# Fitting an antibody to a head-tail adaptor protein

A tyrosine sits in a loop of the head-tail adaptor protein from Lactobacillales, offering a binder a ring to lean on, plus a hydroxyl and a backbone for hydrogen bonds. Together with nearby loops and strands, it formed the target site for a series of antibody variable fragments. All structures and outcomes here are computed predictions, untested by experiment.

Target sequence: MYAPQKLKAQSKAQVEDGIGGFNESWRDYKSFDGYIDLLQGSDLTNAQNAFIEESTHVLIIPQYQAGITDDMRILDESNRWYEITYADDPVNIQHHNELYLKFGGVLDG

Starting antibody: VH: QITLKESGPTLVKPTQTLTLTCTFSGFSLTTWGTGVSWIRQPPGKALEWLALIVWNDEKVNNPSLKSRLTVTKDTSKNQVVLTMTNMDPVDTATYYCAREFRNGAFDYWGQGTLVTVSS VL: DIQMTQSPSSLSTSVGDRVTITCRASQGISDYLAWYQQKPGKAPKLLIYEASKLYSGVASRFSGSGSGTDFTFTISSLQPEDVATYFCQQDYTSFYTFGQGTKLEIK

Structure prediction before any mutation:
């Protein structure tokens, strides 16, 4: 068992630009610890959900976090970011989160 | 000016259902990232978190009270409603609603309403 | 659930003294911890979030530190208006829990 990563969920927000228009920016929504693993080929071969088939990783958050939606992105401490392709609540009991992710790249800092 | 205020009955008999309304202003539960919780405090005791409802209508209940709690919202009225079934004298407490700040800390609280459960 | 245990349960000190209150989590919660002040008959006020970050408008004599399971809240120089009960709260999960509180008095 390896140590969890410190992660944050971010969402897009529109911010007024001071001249009557809007810019898009990513805002922090929530921070948490979690485990990001590569998806294996067997995880993808029987996918009934097209979003899972497009995913590269899965994020397990062992302590349930409310409010995370699939229009958010996940950012780690190394500035790697991941698109959330599917947000799952296994067995609908709010025990933990499973987020299917697609790796998006590294943010320049 | 962000405010929240609890309203509802102050006396409830055992086995009855409690319904409390949180009316708030200065923010909306249609705003991305917002959430409201219900939290109670028995006289002289610790705070106990009861339930959360967030902007995307997701609801989370305290697992120890799960089947007794229902939380709903009416965003057109800026209201959140807590329903708690099968009240017992041990449920006597001050009930607060509070706005979630970032990661689940609460930056704005209502004044609270004391609910006494007694026959 | 994640239990939060505060120490001491009560404390009596003099104006100008340094005050230290501790909070221990029953499991690792990283830095997902908040501190509140509650005066009699009032709702709690948020002082510290994410273990060490000062909430907007809160006096700089209040501070917090720690991560994992052990957390410390400090008032650098006690003022008369700081008489209150102080609570910690974890937000590591959306199933929030609070410490039992520490009552602070001036002797």
């Amino acid at each position: 068992m390896y140590a969890p990563q410190k992660l944050k969920a971010q969402s897009k927000a529109q911010v007024e630009d001071g001249i009557g228009g809007f810019n898009e920016s990513w805002r922090d929504y929530k921070s948490f610890d979690g485990y990001i693993d590569l998806l294996q080929g067997s995880d993808l071969t029987n996918a009934q959900n097209a979003f899972i088939e497009e995913s590269t990783h899965v994020l397990i958050i062992p302590q349930y976090q409310a409010g995370i939606t699939d229009d958010m992105r996940i950012l780690d401490e190394s500035n790697r970011w991941y698109e959330i392709t599917y947000a799952d609540d296994p067995v609908n009991i709010q025990h933990h989160n499973e987020l299917y992710l697609k790796f998006g790249g590294v943010l320049d800092g | 000016q962000i405010t929240l205020k609890e309203s509802g009955p102050t006396l409830v008999k055992p086995t009855q259902t409690l319904t409390l309304t949180c009316t708030f202003s200065g923010f909306s539960l249609t705003t991305w990232g917002t959430g409201v919780s219900w939290i109670r405090q028995p006289p002289g005791k610790a705070l106990e978190w009861l339930a959360l409802i967030v902007w995307n209508d997701e609801k989370v209940n305290n697992p120890s009270l799960k089947s007794r709690l229902t939380v709903t919202k009416d965003t057109s009225k800026n209201q959140v409603v807590l329903t708690m079934t099968n009240m017992d004298p041990v449920d006597t407490a001050t009930y607060y609603c509070a706005r979630e700040f970032r990661n689940g800390a609460f930056d704005y609280w209502g004044q609270g309403t004391l609910v006494t459960v007694s026959s | 659930d994640i239990q939060m245990t505060q120490s001491p349960s009560s404390l009596s000190t003099s104006v100008g003294d340094r005050v230290t209150i501790t909070c221990r989590a029953s499991q690792g919660i990283s830095d997902y911890l908040a501190w509140y002040q509650q005066k009699p008959g009032k709702a709690p006020k948020l002082l510290i979030y994410e273990a060490s970050k000062l909430y907007s408008g809160v006096a700089s004599r209040f501070s917090g530190s720690g991560s994992g399971t052990d957390f410390t809240f400090t008032i650098s120089s006690l003022q008369p208006e700081d008489v209150a009960t102080y609570f910690c709260q974890q937000d590591y999960t959306s199933f929030y829990t609070f410490g039992q509180g520490t009552k602070l008095e001036i002797k």

Numbering runs sequentially along each chain. Antibody residues are marked heavy or light, and all others belong to the target.

## 1. Heavy 58 and 59

The first candidate put threonine in place of heavy Glu58 and tyrosine in place of heavy Lys59, both in the CDR-H2 loop. The glutamate had hydrogen-bonded to the target's loop tyrosine, Tyr64, and the Gly67 backbone, while the lysine's backbone bonded to Gln94.

This variant was predicted to bind about as well as the start, which was retained. The original bonds disappeared, but new ones from heavy Tyr59 to Asn92 and heavy Asn56 to Gly67 may have compensated.

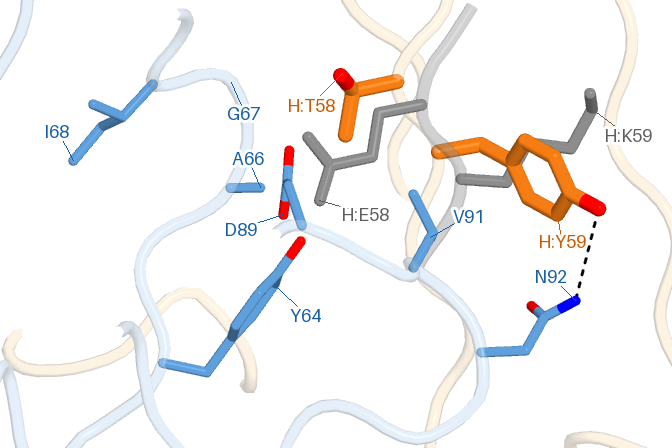
Threonine and tyrosine in place of heavy Glu58 and Lys59 near Tyr64, Gly67 and Asn92, with old side chains gray, new ones orange and target residues blue. Each close-up shows one of several predicted models, with close polar atoms joined by dashes; the description keeps to bonds found in a majority of the models.

## 2. Heavy 59 and light 92

Arginine went in place of heavy Lys59, and threonine in place of light Tyr92, whose ring in CDR-L3 had rested against Asp33 and Gln63.

Predicted binding stayed put, and neither replacement was kept. Both positions preserved their backbone hydrogen bonds, to Gln94 and Gln65 respectively. Light Tyr32 gained a bond to Asp33, perhaps offsetting the missing ring.

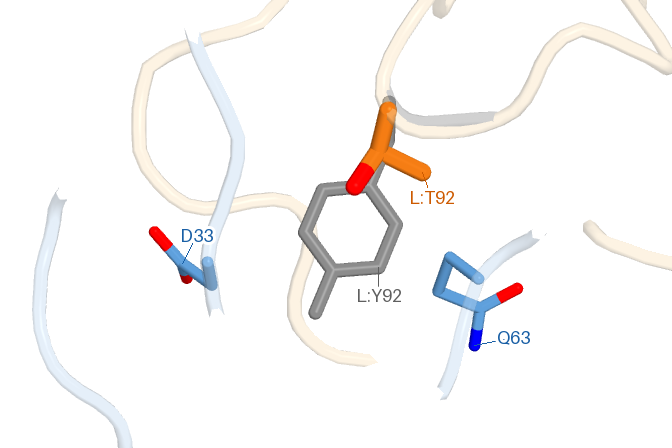
Threonine in place of light Tyr92, beside Asp33 and Gln63.

## 3. Heavy 55 and light 32

This candidate had tyrosine in place of heavy Trp55, which had touched Met72, and asparagine in place of light Tyr32 in CDR-L1, which had contacted Lys6, Ser31 and Phe32.

With these replacements, modelled binding went up, making this the best design so far. Heavy Tyr55 kept the Met72 contact and hydrogen-bonded to Thr69 and the Gly67 backbone, while light Asn32 bonded to the Ser31 backbone. Elsewhere, heavy Asn103 paired backbones with Tyr29, and light Tyr92 bonded to Asp33. Smaller side chains may have let the interface settle, though neither can be credited alone.

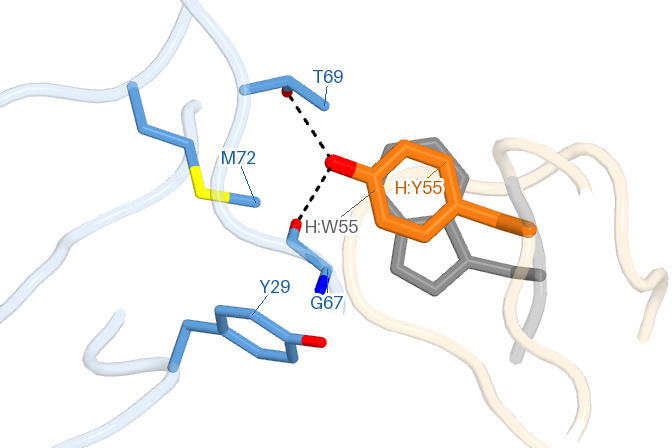
Tyrosine in place of heavy Trp55, near Gly67, Thr69 and Met72.

## 4. Light 92

Phenylalanine in place of light Tyr92 removed only the hydroxyl, which now bonded to Asp33.

In the prediction, this candidate engaged the target less strongly than the best design so far, so tyrosine stayed. The ring still lay against Asp33 and Gln63, but the Asp33 bond was gone, as was one from light Ser30 to Lys6. In this setting, the hydroxyl seemed to matter as a partner for the target's carboxylate.

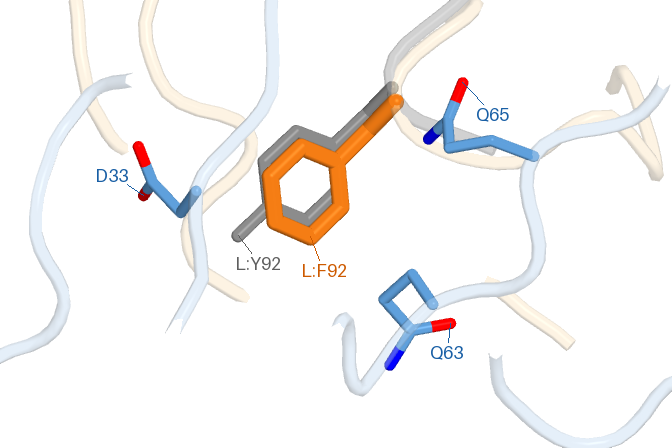
Phenylalanine in place of light Tyr92, with Asp33, Gln63 and Gln65.

## 5. Heavy 32

In CDR-H1, tyrosine went in place of heavy Trp32, which at this stage leaned on Asp71.

Against the best design so far, the variant was predicted to bind tighter, and it was carried forward. Tyrosine kept the contact and added a hydrogen bond to Asp71, plausibly a better match for an acidic neighbor. Across the interface, light Asn32 gained a bond to Lys6.

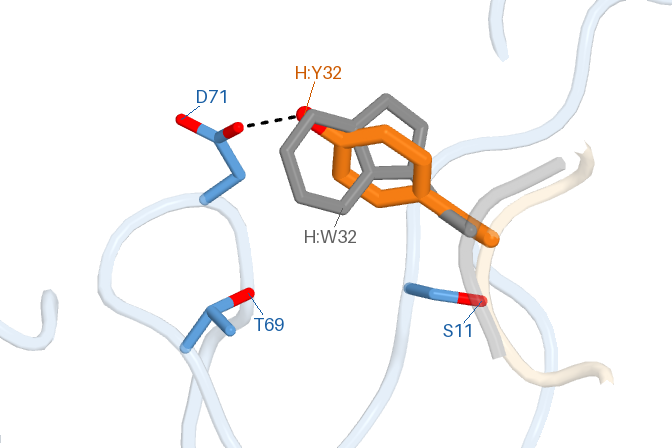
Tyrosine in place of heavy Trp32, near Ser11, Thr69 and Asp71.

## 6. Heavy 32 and 102

Next came serine in place of heavy Tyr32, the partner of Asp71, and asparagine in place of heavy Arg102, which lay against Asp28 from CDR-H3.

The computed outcome was flat for binding, and neither was adopted. Serine still bonded to Asp71, while asparagine only grazed Tyr29. A small hydroxyl-bearing residue could apparently stand in for the ring at heavy 32.

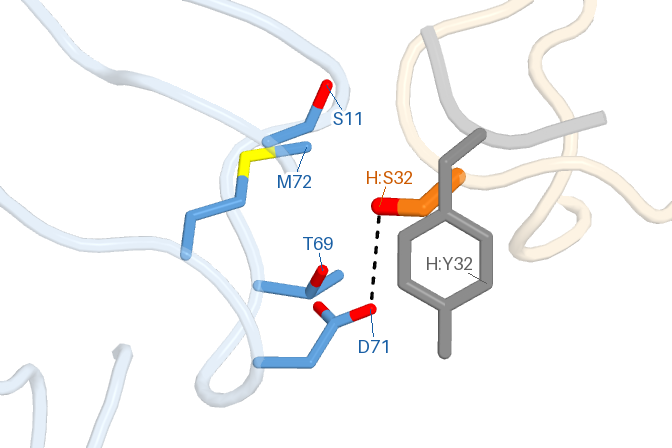
Serine in place of heavy Tyr32, near Ser11, Asp71 and Met72.

## 7. Heavy 60 and 100

Leucine went in place of heavy Val60, which had brushed Tyr64, Ala66 and Gln94, and glycine in place of heavy Glu100, which had no stable target contact.

This variant was predicted to bind worse and was set aside. Leucine fitted more closely against those neighbors, yet CDR-H3 lost its Asp28 contact and backbone bond to Tyr29, and light Asn32 let go of Lys6. Glycine may have loosened CDR-H3, although the pair leaves the cause open.

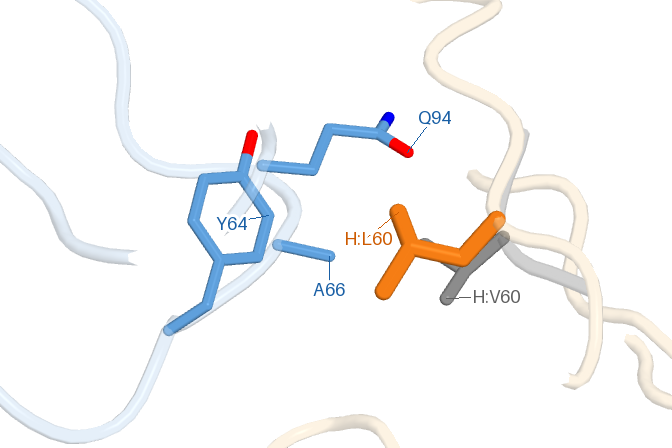
Leucine in place of heavy Val60, beside Tyr64, Ala66 and Gln94.

## 8. Light 94

Methionine went in place of light Ser94, which had hydrogen-bonded to Lys30 and the backbones of Tyr64 and Ala66.

Expected binding held level, so serine remained. Methionine gave up those bonds and lay along Tyr64, Gln65 and Ala66, while light Phe95 lost contact with Tyr64. The longer, nonpolar side chain may have buried enough surface to balance the losses.

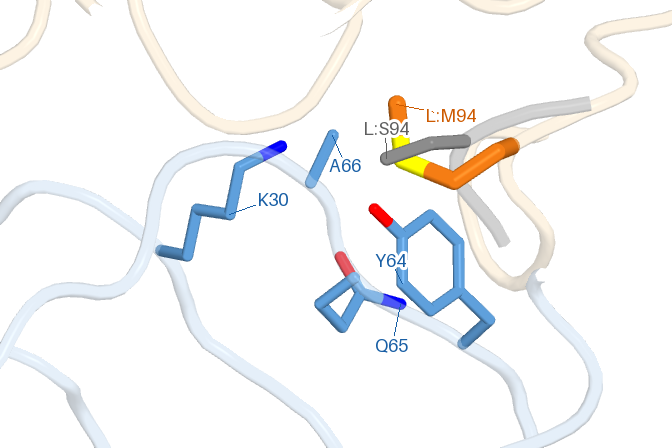
Methionine in place of light Ser94, with Lys30, Tyr64, Gln65 and Ala66.

## 9. Light 30

This candidate carried arginine in place of light Ser30, a hydrogen-bond partner of Lys6.

With arginine there, predicted binding went down, and the replacement was dropped. It formed a salt bridge with Asp33, but also pressed against Lys6, which lost its bonds to light 30 and light 32. Bringing a positive charge beside that lysine probably cost more than the bridge returned.

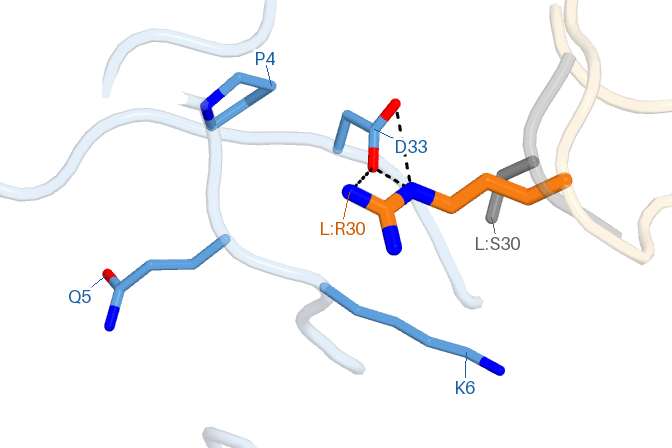
Arginine in place of light Ser30, near Lys6 and Asp33.

## 10. Heavy 32 and 55

Leucine went in place of heavy Tyr32, which had bonded to Asp71, and asparagine in place of heavy Tyr55, which had contacted Gly67, Thr69 and Met72.

As modelled, this candidate engaged the target more strongly than the best design so far and succeeded it. Leucine nestled against Ser11, Asp71 and Met72, while asparagine made no lasting contact. Heavy Val60 now met Tyr64, and heavy Arg102 reached Tyr29 and bonded to the Asp28 backbone. Shedding bulky rings may have improved the fit of neighboring residues, but the replacements were not tested separately.

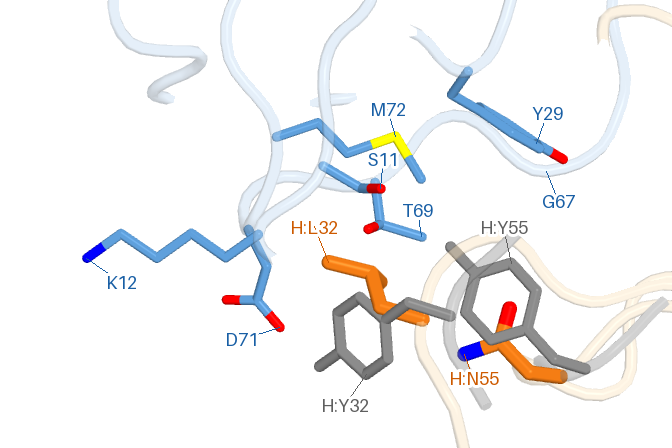
Leucine and asparagine in place of heavy Tyr32 and Tyr55, near Ser11, Thr69, Asp71 and Met72.

## 11. Heavy 100

Valine went in place of heavy Glu100, which only skimmed Tyr29.

Compared with the best design so far, the variant was predicted to bind more weakly, so glutamate stayed. Valine found no steady partner. Light Asp91 gained contact with Lys30, but heavy Arg102 lost its Asp28 bond, and light Ser30 and light Asn32 lost theirs to Lys6. Such scattered changes suggest that glutamate helped indirectly, perhaps by shaping CDR-H3.

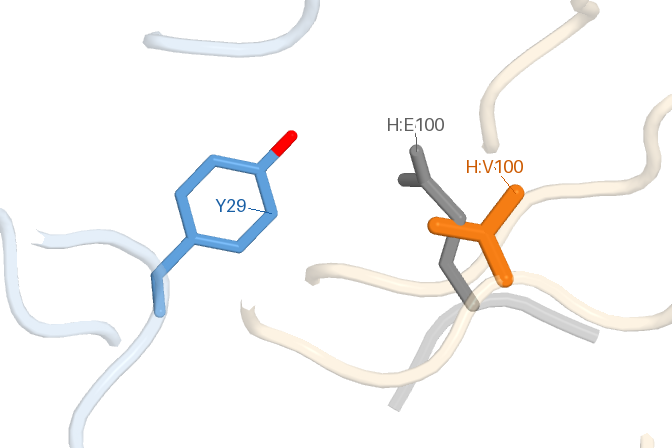
Valine in place of heavy Glu100, near Tyr29.

## 12. Heavy 56 and 59

Histidines went in place of heavy Asn56, which rested on Thr69, and heavy Lys59, whose backbone bonded to Gln94.

The computed effect on binding was neutral, and neither was kept. Both contacts survived, although some packing against Tyr64 and Tyr29 was lost elsewhere. A bond made through the backbone asks little of the side chain, which may explain the tolerance at heavy 59.

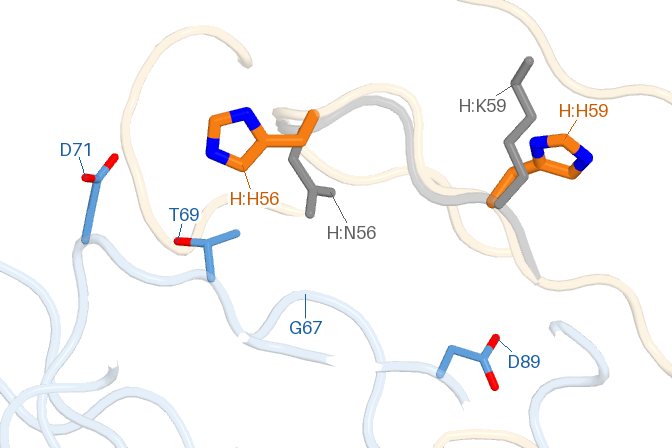
Histidines in place of heavy Asn56 and Lys59, with Gly67, Thr69, Asp71 and Asp89.

## 13. Heavy 32

This candidate had threonine in place of heavy Leu32, which sat against Ser11, Asp71 and Met72.

The variant was predicted to bind about equally, leaving leucine in position. Threonine kept the Met72 contact and hydrogen-bonded to Asp71, apparently trading some packing for a polar interaction on this chemically mixed patch.

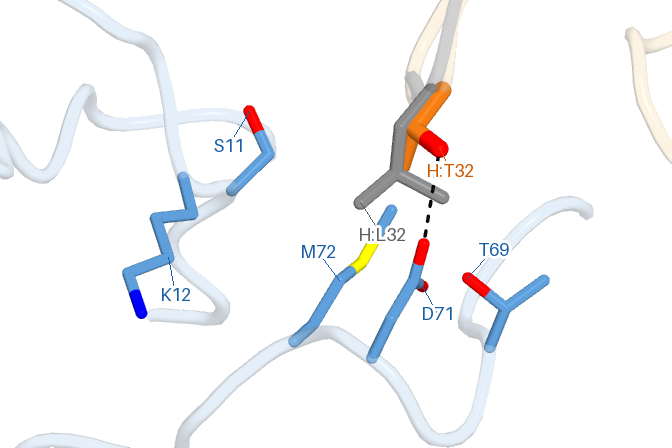
Threonine in place of heavy Leu32, beside Ser11, Asp71 and Met72.

## 14. Heavy 33 and light 92

Arginine went in place of heavy Gly33, which lightly brushed Tyr29 and Met72, and histidine in place of light Tyr92, which contacted Asp33, Gln63 and Gln65.

Predicted binding fell sharply, and both were discarded. The complex could not be modelled reliably, so contacts cannot explain the drop. Arginine may have lacked room, or histidine may have been too short to reach Asp33.

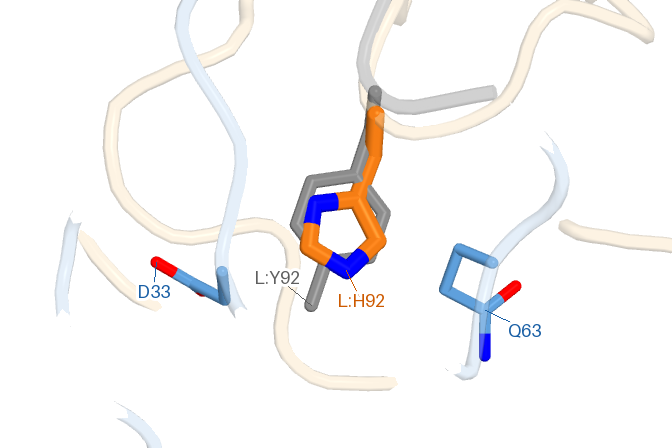
Histidine in place of light Tyr92, with Asp33 and Gln63.

## 15. Heavy 60 and 100

Threonine went in place of heavy Val60, which touched Tyr64, and asparagine in place of heavy Glu100, at the fringe of Tyr29.

With this pair, modelled binding went down, and the best design so far stood. Threonine preserved the Tyr64 contact. Heavy Asn103 made new bonds but lost its backbone pairing with Tyr29, and heavy Arg102 came away from Asp28. That pattern again suggests a CDR-H3 unsettled by losing its glutamate, though threonine may have contributed.

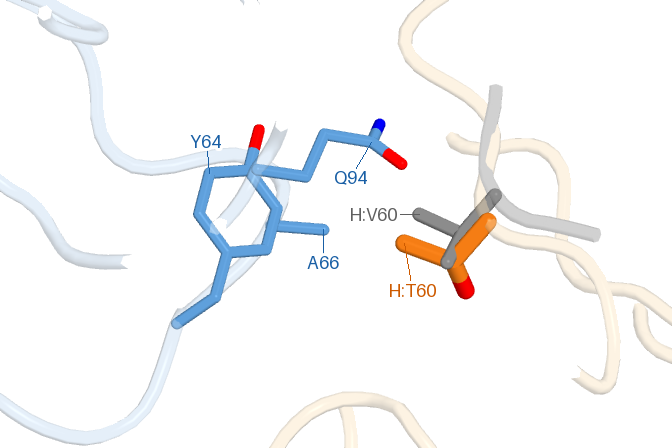
Threonine in place of heavy Val60, near Tyr64, Ala66 and Gln94.

## 16. Heavy 102 and light 92

This candidate put lysine in place of heavy Arg102, which held Asp28 and Tyr29, and glycine in place of light Tyr92, whose side chain met Asp33 and Gln63.

It was predicted to engage the target far less strongly than the best design so far and was not retained. Lysine scarcely reached the target, glycine kept only the backbone bond to Gln65, and Lys6 lost hydrogen bonds from CDR-L1. Weakening both chains' contacts together probably explains the size of the loss.

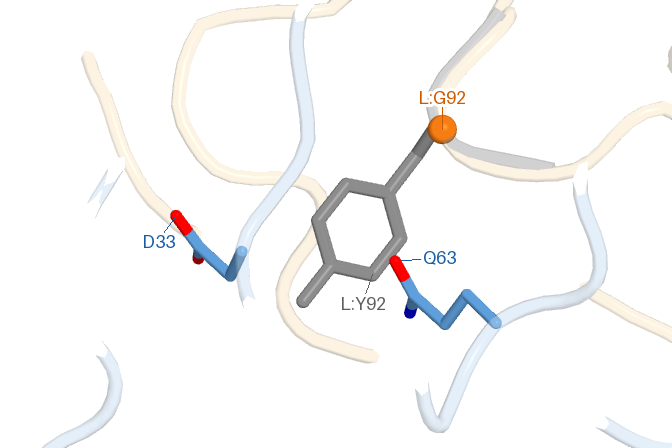
Glycine in place of light Tyr92, beside Asp33 and Gln63.

## 17. Heavy 102 and light 93

Serine went in place of heavy Arg102, the partner of Asp28 and Tyr29, and phenylalanine in place of light Thr93, which lay against Gln63.

Beside the best design so far, this variant's predicted binding was far weaker, and it was dropped. No dependable binding arrangement emerged, so lost reach from serine and crowding from phenylalanine remain guesses.

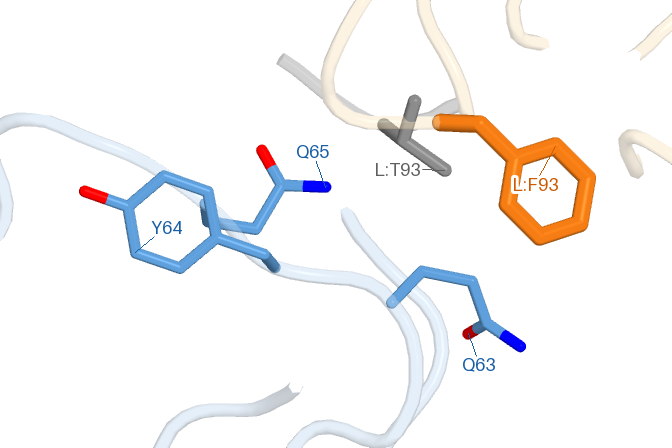
Phenylalanine in place of light Thr93, laid onto the earlier design's pose near Gln63, Tyr64 and Gln65.

## 18. Light 50

In CDR-L2, tyrosine went in place of light Glu50, which made only glancing contact with Ser31.

The computed outcome was negative for binding, and glutamate was kept. The ring settled against Ser31, but heavy Asn103 lost a hydrogen bond to that serine, and heavy-chain packing on Tyr29 and Tyr64 thinned. The added bulk may have displaced more useful contacts.

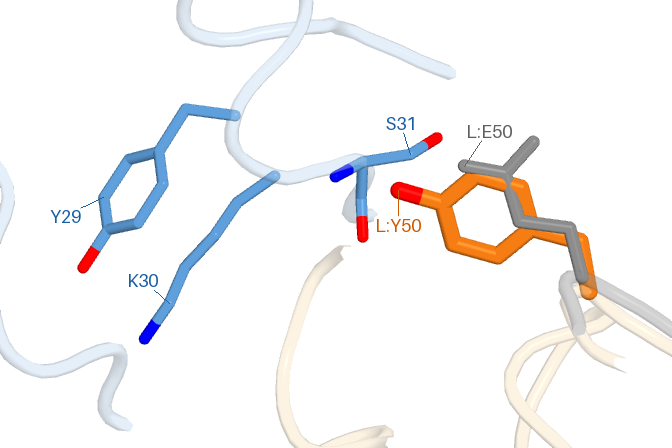
Tyrosine in place of light Glu50, near Tyr29, Lys30 and Ser31.

## The overall best design

Candidate 10 came out on top, with far better predicted binding than the start and a moderately confident interface. It carried leucine in place of heavy Trp32, and asparagines in place of heavy Trp55 and light Tyr32.

Final antibody: VH: QITLKESGPTLVKPTQTLTLTCTFSGFSLTTLGTGVSWIRQPPGKALEWLALIVNNDEKVNNPSLKSRLTVTKDTSKNQVVLTMTNMDPVDTATYYCAREFRNGAFDYWGQGTLVTVSS VL: DIQMTQSPSSLSTSVGDRVTITCRASQGISDNLAWYQQKPGKAPKLLIYEASKLYSGVASRFSGSGSGTDFTFTISSLQPEDVATYFCQQDYTSFYTFGQGTKLEIK

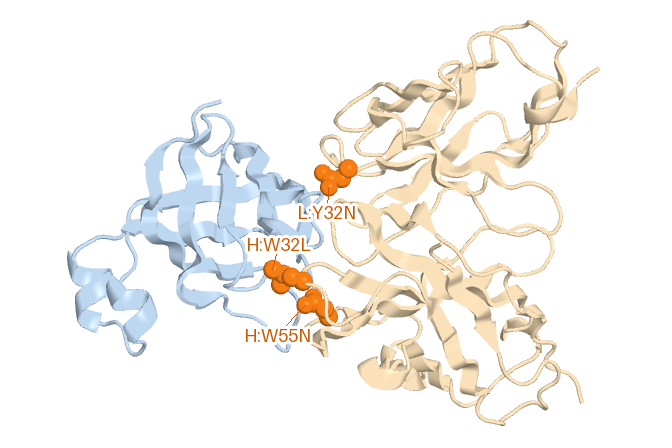
The whole final complex, with the target pale blue, the binder pale orange and side chains that differ from the start as orange spheres.

## What this target wants from a binder

Around the target's Lys6, the predictions favor small polar or acidic partners: light Ser30 and light Asn32 for hydrogen bonds, and light Asp31 for a salt bridge. At light 92 they favor tyrosine, with its ring against Gln63 and its hydroxyl on Asp33.

Along the strand from Asp28 to Ser31, the favored arrangement uses the reach of heavy Arg102 and the hydrogen bonding of heavy Asn103, probably supported by heavy Glu100. Around Tyr64, it combines polar heavy Glu58 and light Ser94 with nonpolar heavy Val60 and light Phe95, though heavy 58 and light 94 accepted other chemistry. Near Asp71 and Met72, leucine or threonine suits heavy 32, and heavy 55 needs no aromatic ring alongside them.

The predictions argue against arginine at light 30, tyrosine at light 50, removing the light 92 hydroxyl and replacing heavy Glu100. Bulk at heavy 33 or light 93 and shorter residues at heavy 102 also deserve caution, although these appeared only in pairs, and one pair with asparagine at heavy 102 was neutral. A new contact is best judged together with whatever it costs the rest of the interface.